# A nanobody against a ribosomal subunit interface protein

The target, ribosomal subunit interface protein from Pseudoxanthomonas wuyuanensis: MTPFPLKITFQGMDASPALQADIEQHAAKLERFAPRLTACSVSVQQSERRHQKGNRYLVRIHATLPGGEIEAGHTAAPDRSHEDPYVAVRDAFTALRRQLEDFVRIQRGDVKRHSLASPPP

The starting nanobody: QVQLVESGGGLVQAGGSLRLSCAASGSTSSLAAVGWYRQAPGKERELVAAIVLGTTFTYYADSVKGRFTISRDNAKNTVYLQMNSLKPEDTAVYYCAAYDSLLDVFYWGQGTQVTVSS

Predicted starting complex, target first:
Amino acid sequence: MTPFPLKITFQGMDASPALQADIEQHAAKLERFAPRLTACSVSVQQSERRHQKGNRYLVRIHATLPGGEIEAGHTAAPDRSHEDPYVAVRDAFTALRRQLEDFVRIQRGDVKRHSLASPPP
Amino acid sequence: QVQLVESGGGLVQAGGSLRLSCAASGSTSSLAAVGWYRQAPGKERELVAAIVLGTTFTYYADSVKGRFTISRDNAKNTVYLQMNSLKPEDTAVYYCAAYDSLLDVFYWGQGTQVTVSS
Repeated sequence: MTPFPLKITFQGMDASPALQADIEQHAAKLERFAPRLTACSVSVQQSERRHQKGNRYLVRIHATLPGGEIEAGHTAAPDRSHEDPYVAVRDAFTALRRQLEDFVRIQRGDVKRHSLASPPP
Repeated sequence: QVQLVESGGGLVQAGGSLRLSCAASGSTSSLAAVGWYRQAPGKERELVAAIVLGTTFTYYADSVKGRFTISRDNAKNTVYLQMNSLKPEDTAVYYCAAYDSLLDVFYWGQGTQVTVSS
């Protein structure tokens, strides 16, 4: 069970119950962001490469927060790791988590207890 | 180490506009986010607008949505805050801050005064 509404869509492929379950597990790990994160939408697109055999997966995640939306997951350069849809999903959620952490830091303006930088004015 | 220098503050009539600049210098490659904060006398500091670098995400406080625009010029390592339709309640010292995700620390500018007369 995710702590927020989760929508998963598949494009260029049939829905995969196994991949859907994997996406749900990754989304559940975003629980620590739940007060700020109010919804999440994941799209998985399968495409054939025009000049090569094999399929490539593009995963995009839109995470809704107060004040905006973060989009993560698109890989600009193709590589073979995204011929595995589970790797594409993992990479998209890894990118999203980093962006959410960066936003939480700037939103609070926090200096951690052991910060080495100048304190806020 | 990162140095931030704000500029563009001043006195303006209500309904007017100002553009704040935050120029970053030094070791800026690990900066992950940049924000503009403001603090009026006797008030708590509040985040006004922010950019998460390397994304298209921007954040605005409800009190400034539709009036303020944050943007970045990557070539100049400069973040801007365009402030339109200014109100007396926007009067504050505005601070630029940058978050370094590698070091998990913040860098702050000295602040620039914005005063909006009625």

The site centred on a target helix bearing Gln99, Asp102, Phe103, Arg105 and Ile106, flanked by a strand around Ile70 and the tail beyond Gly109. The nanobody's CDR2 lay across the strand and helix, CDR1 and CDR3 met the helix, and framework residues reached both helix and tail. Numbering is sequential along each chain, not an antibody scheme.

All structures and binding effects here were computed, not measured. Each round changed the parent, meaning the best design up to that point.

## Round 1

Changing alanine 33 to isoleucine and phenylalanine 106 to serine was predicted to be damaging. Both original residues had touched target Ile106, and the phenylalanine also covered Arg105, Gly109 and Asp110. The variant could not be placed reliably, and either added bulk or lost nonpolar surface could have been responsible.

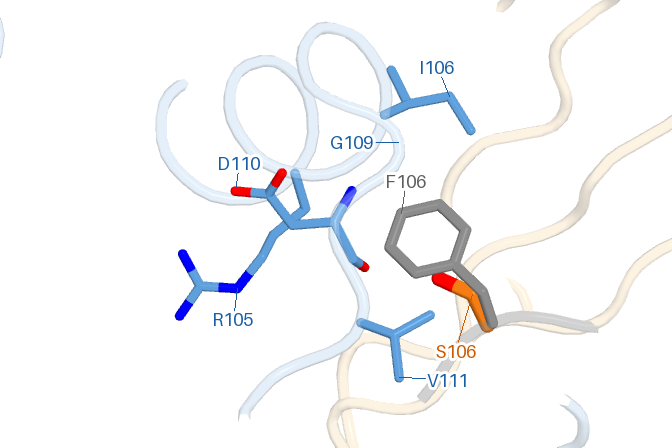
Phenylalanine 106 to serine, overlaid on the parent's pose near target Arg105, Ile106 and Gly109, with the old side chain gray, the new one orange and target residues blue. Each close-up shows one of several predicted models, with close polar atoms joined by dashes; only those that persist from model to model count as bonds in the text.

## Round 2

The substitution of glycine 35 to phenylalanine ranked lower than the parent. This CDR1 glycine had only grazed target Ile106, and the variant had no dependable binding geometry. There was probably too little room for a ring.

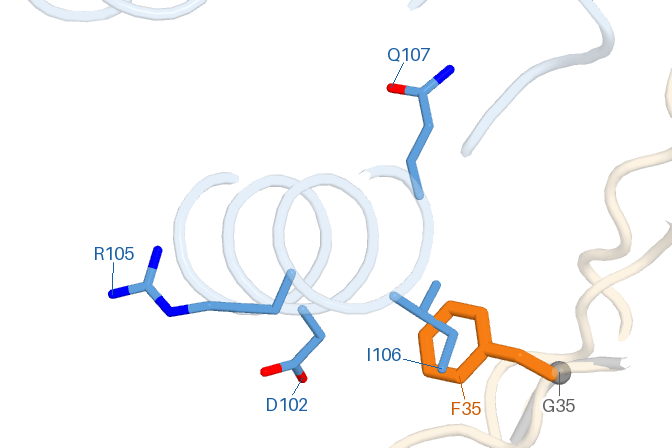
Glycine 35 to phenylalanine, overlaid on the parent's pose near target Asp102 and Ile106.

## Round 3

Valine 52 to isoleucine, in CDR2, was predicted to boost binding. Valine had rested against target Phe103; isoleucine kept that contact and reached Asp102, while binder Phe57 picked up target Leu65. The extra carbon seemed to fill space beside the helix without sacrificing a branched, nonpolar shape. This variant became the parent.

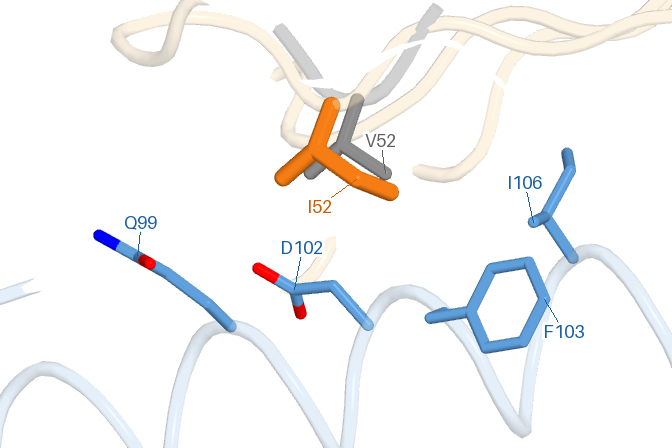
Valine 52 to isoleucine, with target Asp102 and Phe103.

## Round 4

Together, phenylalanine 57 to tyrosine and tyrosine 99 to arginine ranked far lower. Binder Phe57 had lain against target Leu65, Gly68, Glu69, Ile70 and Phe103, and binder Tyr99 against Arg105. No convincing complex emerged. A hydroxyl in a largely nonpolar patch and a positive charge beside Arg105 were both plausible liabilities.

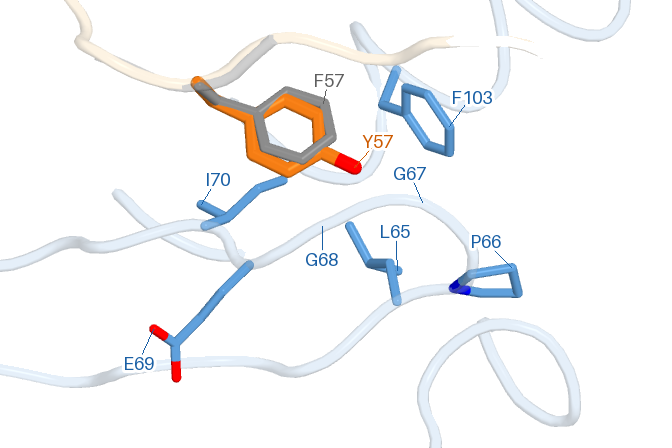
Phenylalanine 57 to tyrosine, overlaid on the parent's pose near target Leu65, Ile70 and Phe103.

## Round 5

Tyrosine 107 to methionine was predicted to diminish binding. Neither side chain touched the target consistently at this CDR3 position, so the contacts did not explain the result.

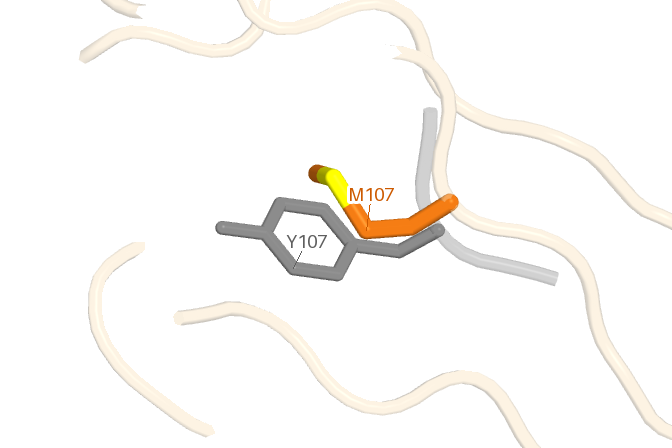
Tyrosine 107 to methionine, with no target residue near enough to draw.

## Round 6

Changing phenylalanine 106 to glutamine was predicted to be severely damaging. The ring had covered target Arg105, Ile106 and Gly109, whereas the variant's placement was uncertain. Like the serine of round 1, glutamine put a polar group on a patch that apparently preferred hydrocarbon.

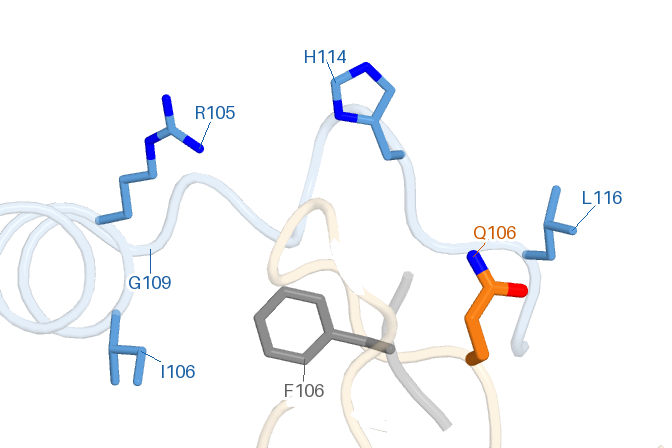
Phenylalanine 106 to glutamine, with target Arg105, Ile106 and Gly109.

## Round 7

Threonine 55 to phenylalanine ranked below the parent. The CDR2 threonine had leaned on target Gln99, and the variant did not settle into a reliable pose. The larger side chain may have been awkward in this parent's arrangement.

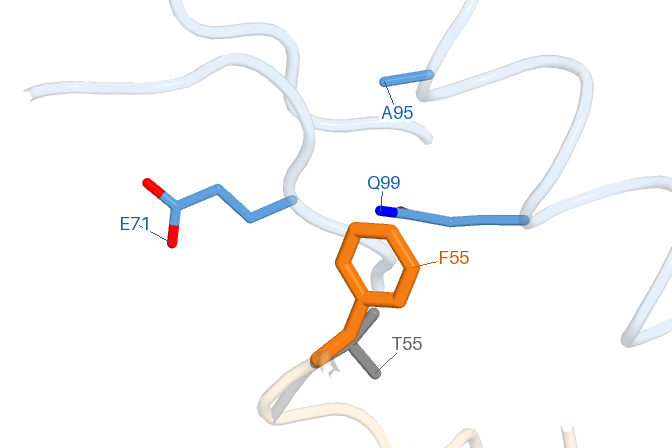
Threonine 55 to phenylalanine, overlaid on the parent's pose near target Glu71, Ala95 and Gln99.

## Round 8

With isoleucine 52 to asparagine, predicted binding diminished sharply. Isoleucine had fitted against target Asp102 and Phe103, but asparagine gave no trustworthy complex. The two are similar in size, which suggested that nonpolar character mattered beside the Phe103 ring.

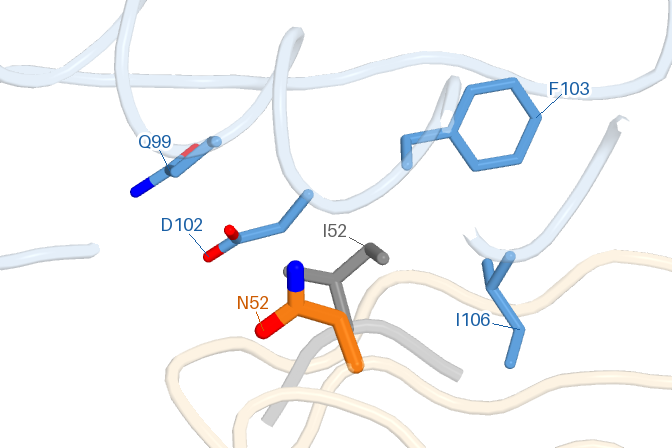
Isoleucine 52 to asparagine, with target Asp102 and Phe103.

## Round 9

Combining threonine 55 to phenylalanine with phenylalanine 106 to isoleucine was predicted to be strongly advantageous, and both were carried forward. Binder Phe55 still met target Gln99. The new isoleucine kept target Ile106 and Gly109 but let go of Arg105.

The whole pose shifted. Binder Leu47 and Ala50 gained contact with target Phe103, and binder Tyr37 gained a hydrogen bond to the Gln107 backbone. In exchange, Tyr37 and Ala50 stopped packing against target Ile106, and binder Phe57 left Leu65.

Since Phe55 alone had ranked lower, the isoleucine made the difference in that background, perhaps because a smaller nonpolar side chain let the nanobody reseat. It was never tried alone, so whether it needed Phe55 remained open.

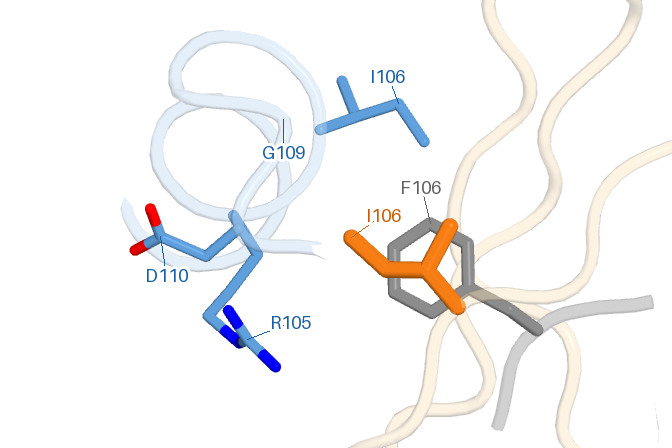
Phenylalanine 106 to isoleucine, with target Arg105, Ile106 and Gly109.

## Round 10

Phenylalanine 57 to methionine, paired with tyrosine 59 to asparagine, ranked much lower. In the shifted pose, binder Phe57 sat between strand and helix, against target Ile70, Ala72, Leu96, Gln99, Leu100 and Phe103. Binder Tyr59 covered Leu65, Gly68, Ile70 and Phe103. Removing both rings left no credible pose, probably by uncovering this hydrophobic groove, though their separate roles could not be resolved.

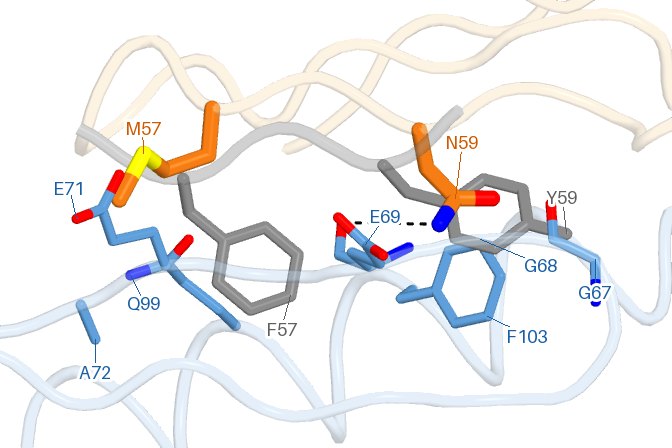
Phenylalanine 57 to methionine and tyrosine 59 to asparagine, with target Glu69, Ala72, Gln99 and Phe103.

## Round 11

Tyrosine 99 to glutamine was predicted to diminish binding greatly. The CDR3 tyrosine had lain against target Asp102 and Arg105, and without it the complex was poorly defined. Glutamine can hydrogen bond, but it offers less flat surface to those charged side chains.

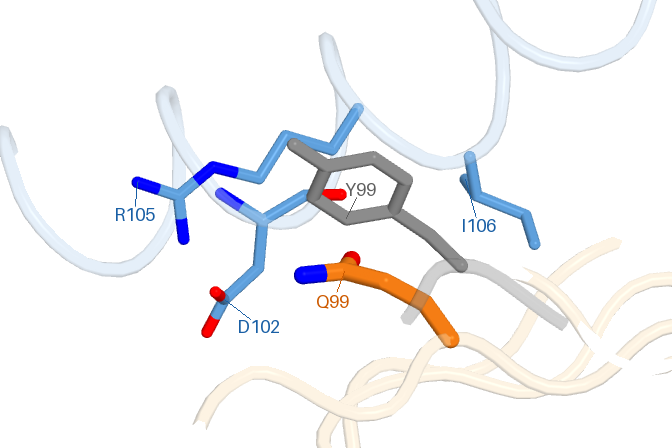
Tyrosine 99 to glutamine, with target Asp102 and Arg105.

## Round 12

The substitution of tyrosine 99 to isoleucine ranked far below the parent. Again, no reliable arrangement replaced the ring's contacts with target Asp102 and Arg105. With neither a polar nor an aliphatic replacement serving, the aromatic ring, perhaps with its hydroxyl, appeared important.

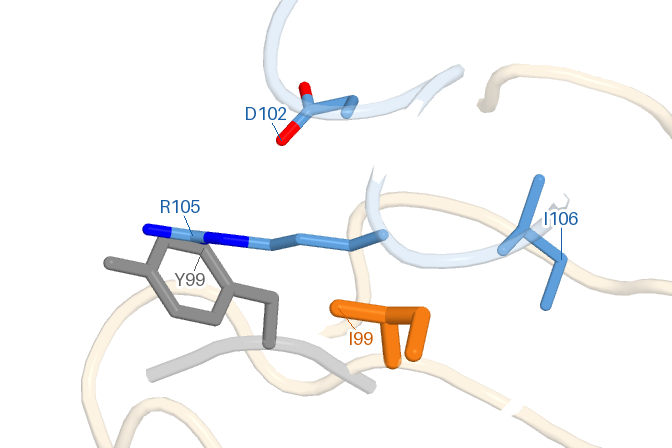
Tyrosine 99 to isoleucine, with target Asp102 and Arg105.

## Round 13

Introducing alanine 33 to tryptophan and alanine 50 to phenylalanine was predicted to be highly damaging. Binder Ala33 had brushed target Asp102 and Ile106, while Ala50 touched Phe103. The variant could not be positioned with confidence, and either ring might have held the nanobody off the helix.

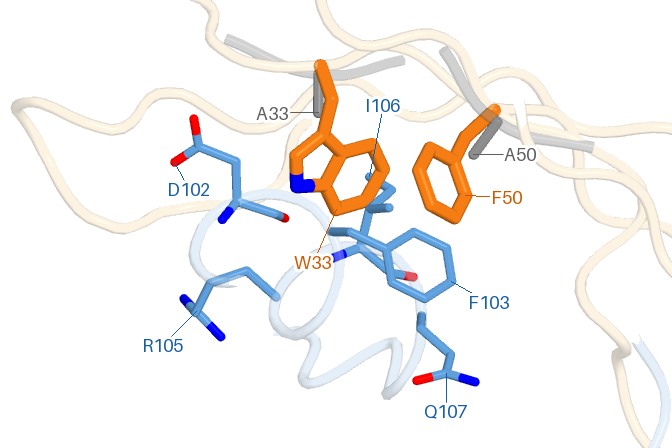
Alanine 33 to tryptophan and alanine 50 to phenylalanine, overlaid on the parent's pose near target Asp102, Phe103 and Ile106.

## Round 14

Threonine 56 to aspartate ranked higher and gave the next parent. The CDR2 threonine had only skimmed target Glu71, Ala72, Gly73 and Gln99. Aspartate formed a salt bridge with target Arg60 and settled against Gly73, making a backbone-to-backbone hydrogen bond there. Farther away, binder Tyr95 gained target Pro120. The charge pair probably helped fasten CDR2 to the edge of the target's sheet.

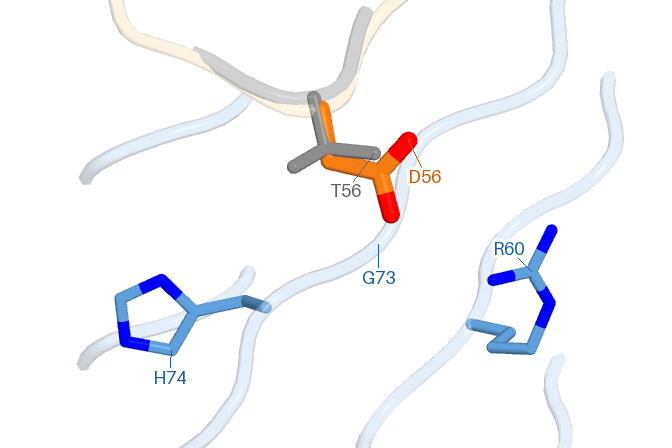
Threonine 56 to aspartate, with target Arg60, Gly73 and His74.

## Round 15

For alanine 98 to leucine, the prediction was a large loss of binding. This alanine, at the base of CDR3, had made only glancing contact with target Ile106, and the variant lacked a dependable pose. As at position 35, slight contact apparently did not mean spare room.

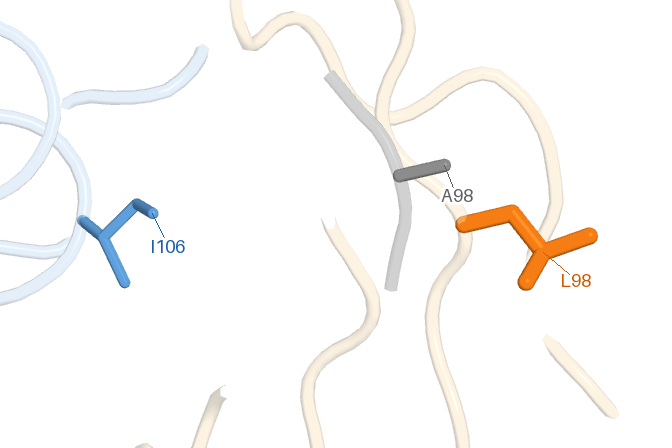
Alanine 98 to leucine, with target Ile106.

## Round 16

Aspartate 56 to glutamine ranked far lower. The salt bridge to target Arg60 and the backbone bond to Gly73 both disappeared, leaving glutamine just brushing Glu71 and His74. Binder Tyr95 and Trp108 also lost target Pro120. Neutral threonine and glutamine had both fared worse than aspartate, pointing to the value of a short, negatively charged side chain.

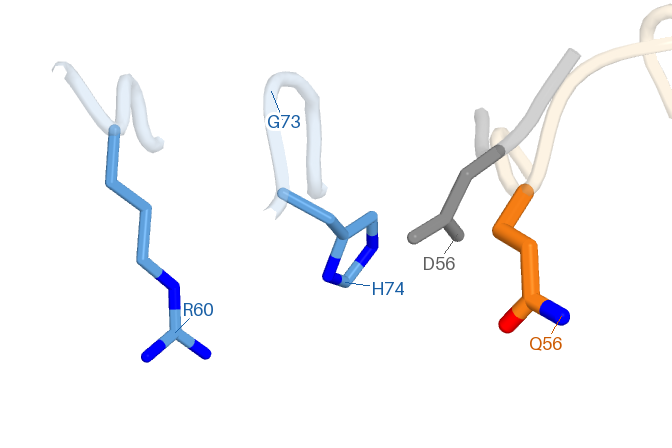
Aspartate 56 to glutamine, with target Arg60, Gly73 and His74.

## Round 17

Changing tyrosine 59 to leucine was predicted to be very damaging. The tyrosine had spread over target Leu65, Gly68, Glu69, Ile70 and Phe103, and the leucine variant found no convincing placement. Hydrophobicity alone seemed insufficient for a patch that suited a broad, flat ring.

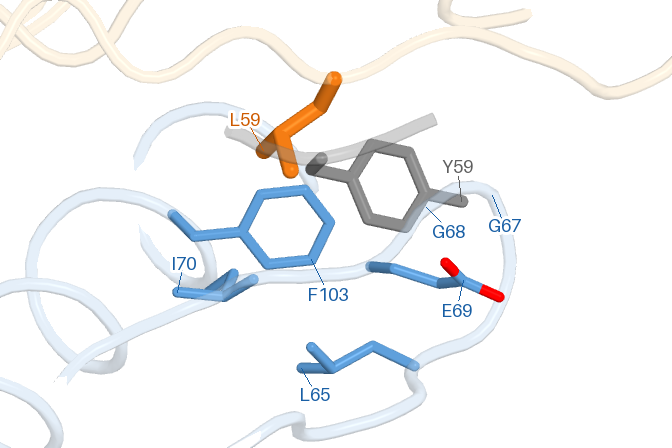
Tyrosine 59 to leucine, with target Leu65, Gly68, Ile70 and Phe103.

## Round 18

Alanine 50 to proline, together with phenylalanine 55 to arginine, ranked much lower. The original residues had touched target Phe103 and Gln99, respectively, and the variant's pose was unresolved. Proline could have distorted the binder strand leading into CDR2, or the new charge could have been unwelcome.

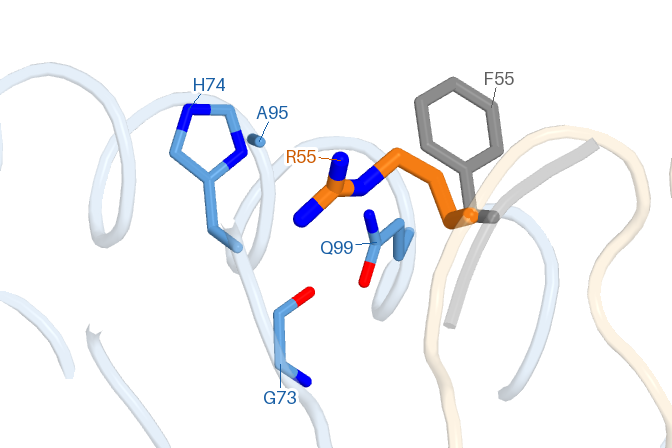
Phenylalanine 55 to arginine, overlaid on the parent's pose near target Ala95 and Gln99.

## Round 19

Alanine 50 to leucine was predicted to diminish binding. Leucine kept target Phe103 and added Ile106, which binder Tyr99 also reached. However, binder Ala32 lost target Asp102, Ala33 lost Ile106, and Tyr37 lost its hydrogen bond to the Gln107 backbone. The extra bulk seemed to gain local contact at the expense of the surrounding fit.

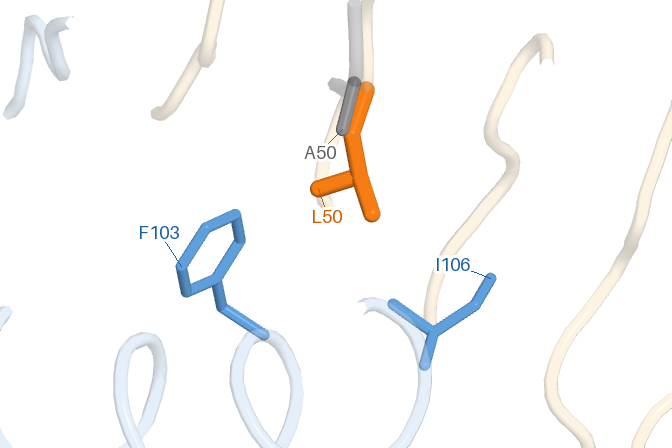
Alanine 50 to leucine, with target Phe103 and Ile106.

## The best design

The round 14 design was the best overall and ranked far above the start. It carried valine 52 to isoleucine, threonine 55 to phenylalanine, threonine 56 to aspartate and phenylalanine 106 to isoleucine.

Its sequence: QVQLVESGGGLVQAGGSLRLSCAASGSTSSLAAVGWYRQAPGKERELVAAIILGFDFTYYADSVKGRFTISRDNAKNTVYLQMNSLKPEDTAVYYCAAYDSLLDVIYWGQGTQVTVSS

In its confidently predicted interface, CDR2 and the adjoining framework ran along the target strand. Binder Asp56, Thr58, Tyr60 and Asp62 made backbone hydrogen bonds to target Gly73, Glu71, Glu69 and Gly67, respectively. Target Glu69 also formed a salt bridge with binder Lys65, although it lay close to the like-charged Asp62.

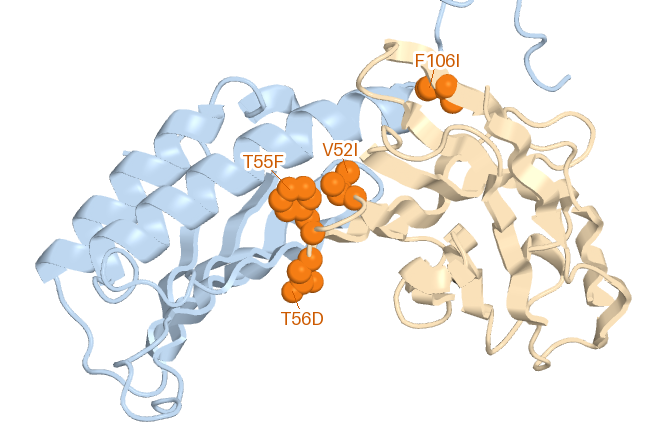
The final complex, with the target pale blue, the binder pale orange and side chains that differ from the start as orange spheres.

## What this target wants from a binder

The predictions favored covering the hydrophobic surface around target Ile70 and Phe103 with aromatic rings at binder positions 57 and 59 and isoleucine at 52. At the helix end, they favored a nonpolar residue at binder 106 against target Ile106 and Gly109, with isoleucine ranking best when accompanied by Phe55.

Around that core, the models preferred aspartate at binder 56 facing target Arg60, and tyrosine at 99 against Asp102 and Arg105. The best design also retained binder Asp104 paired with target Arg105, and Tyr37 bonded to the backbone at the helix end, though neither was varied.

The predictions disfavored polar replacements at binder 52 and 106, loss of the ring at 59, 99 or 107, and loss of the charge at 56. They also favored keeping positions 35, 50 and 98 small, and probably 33, which was only enlarged alongside other substitutions.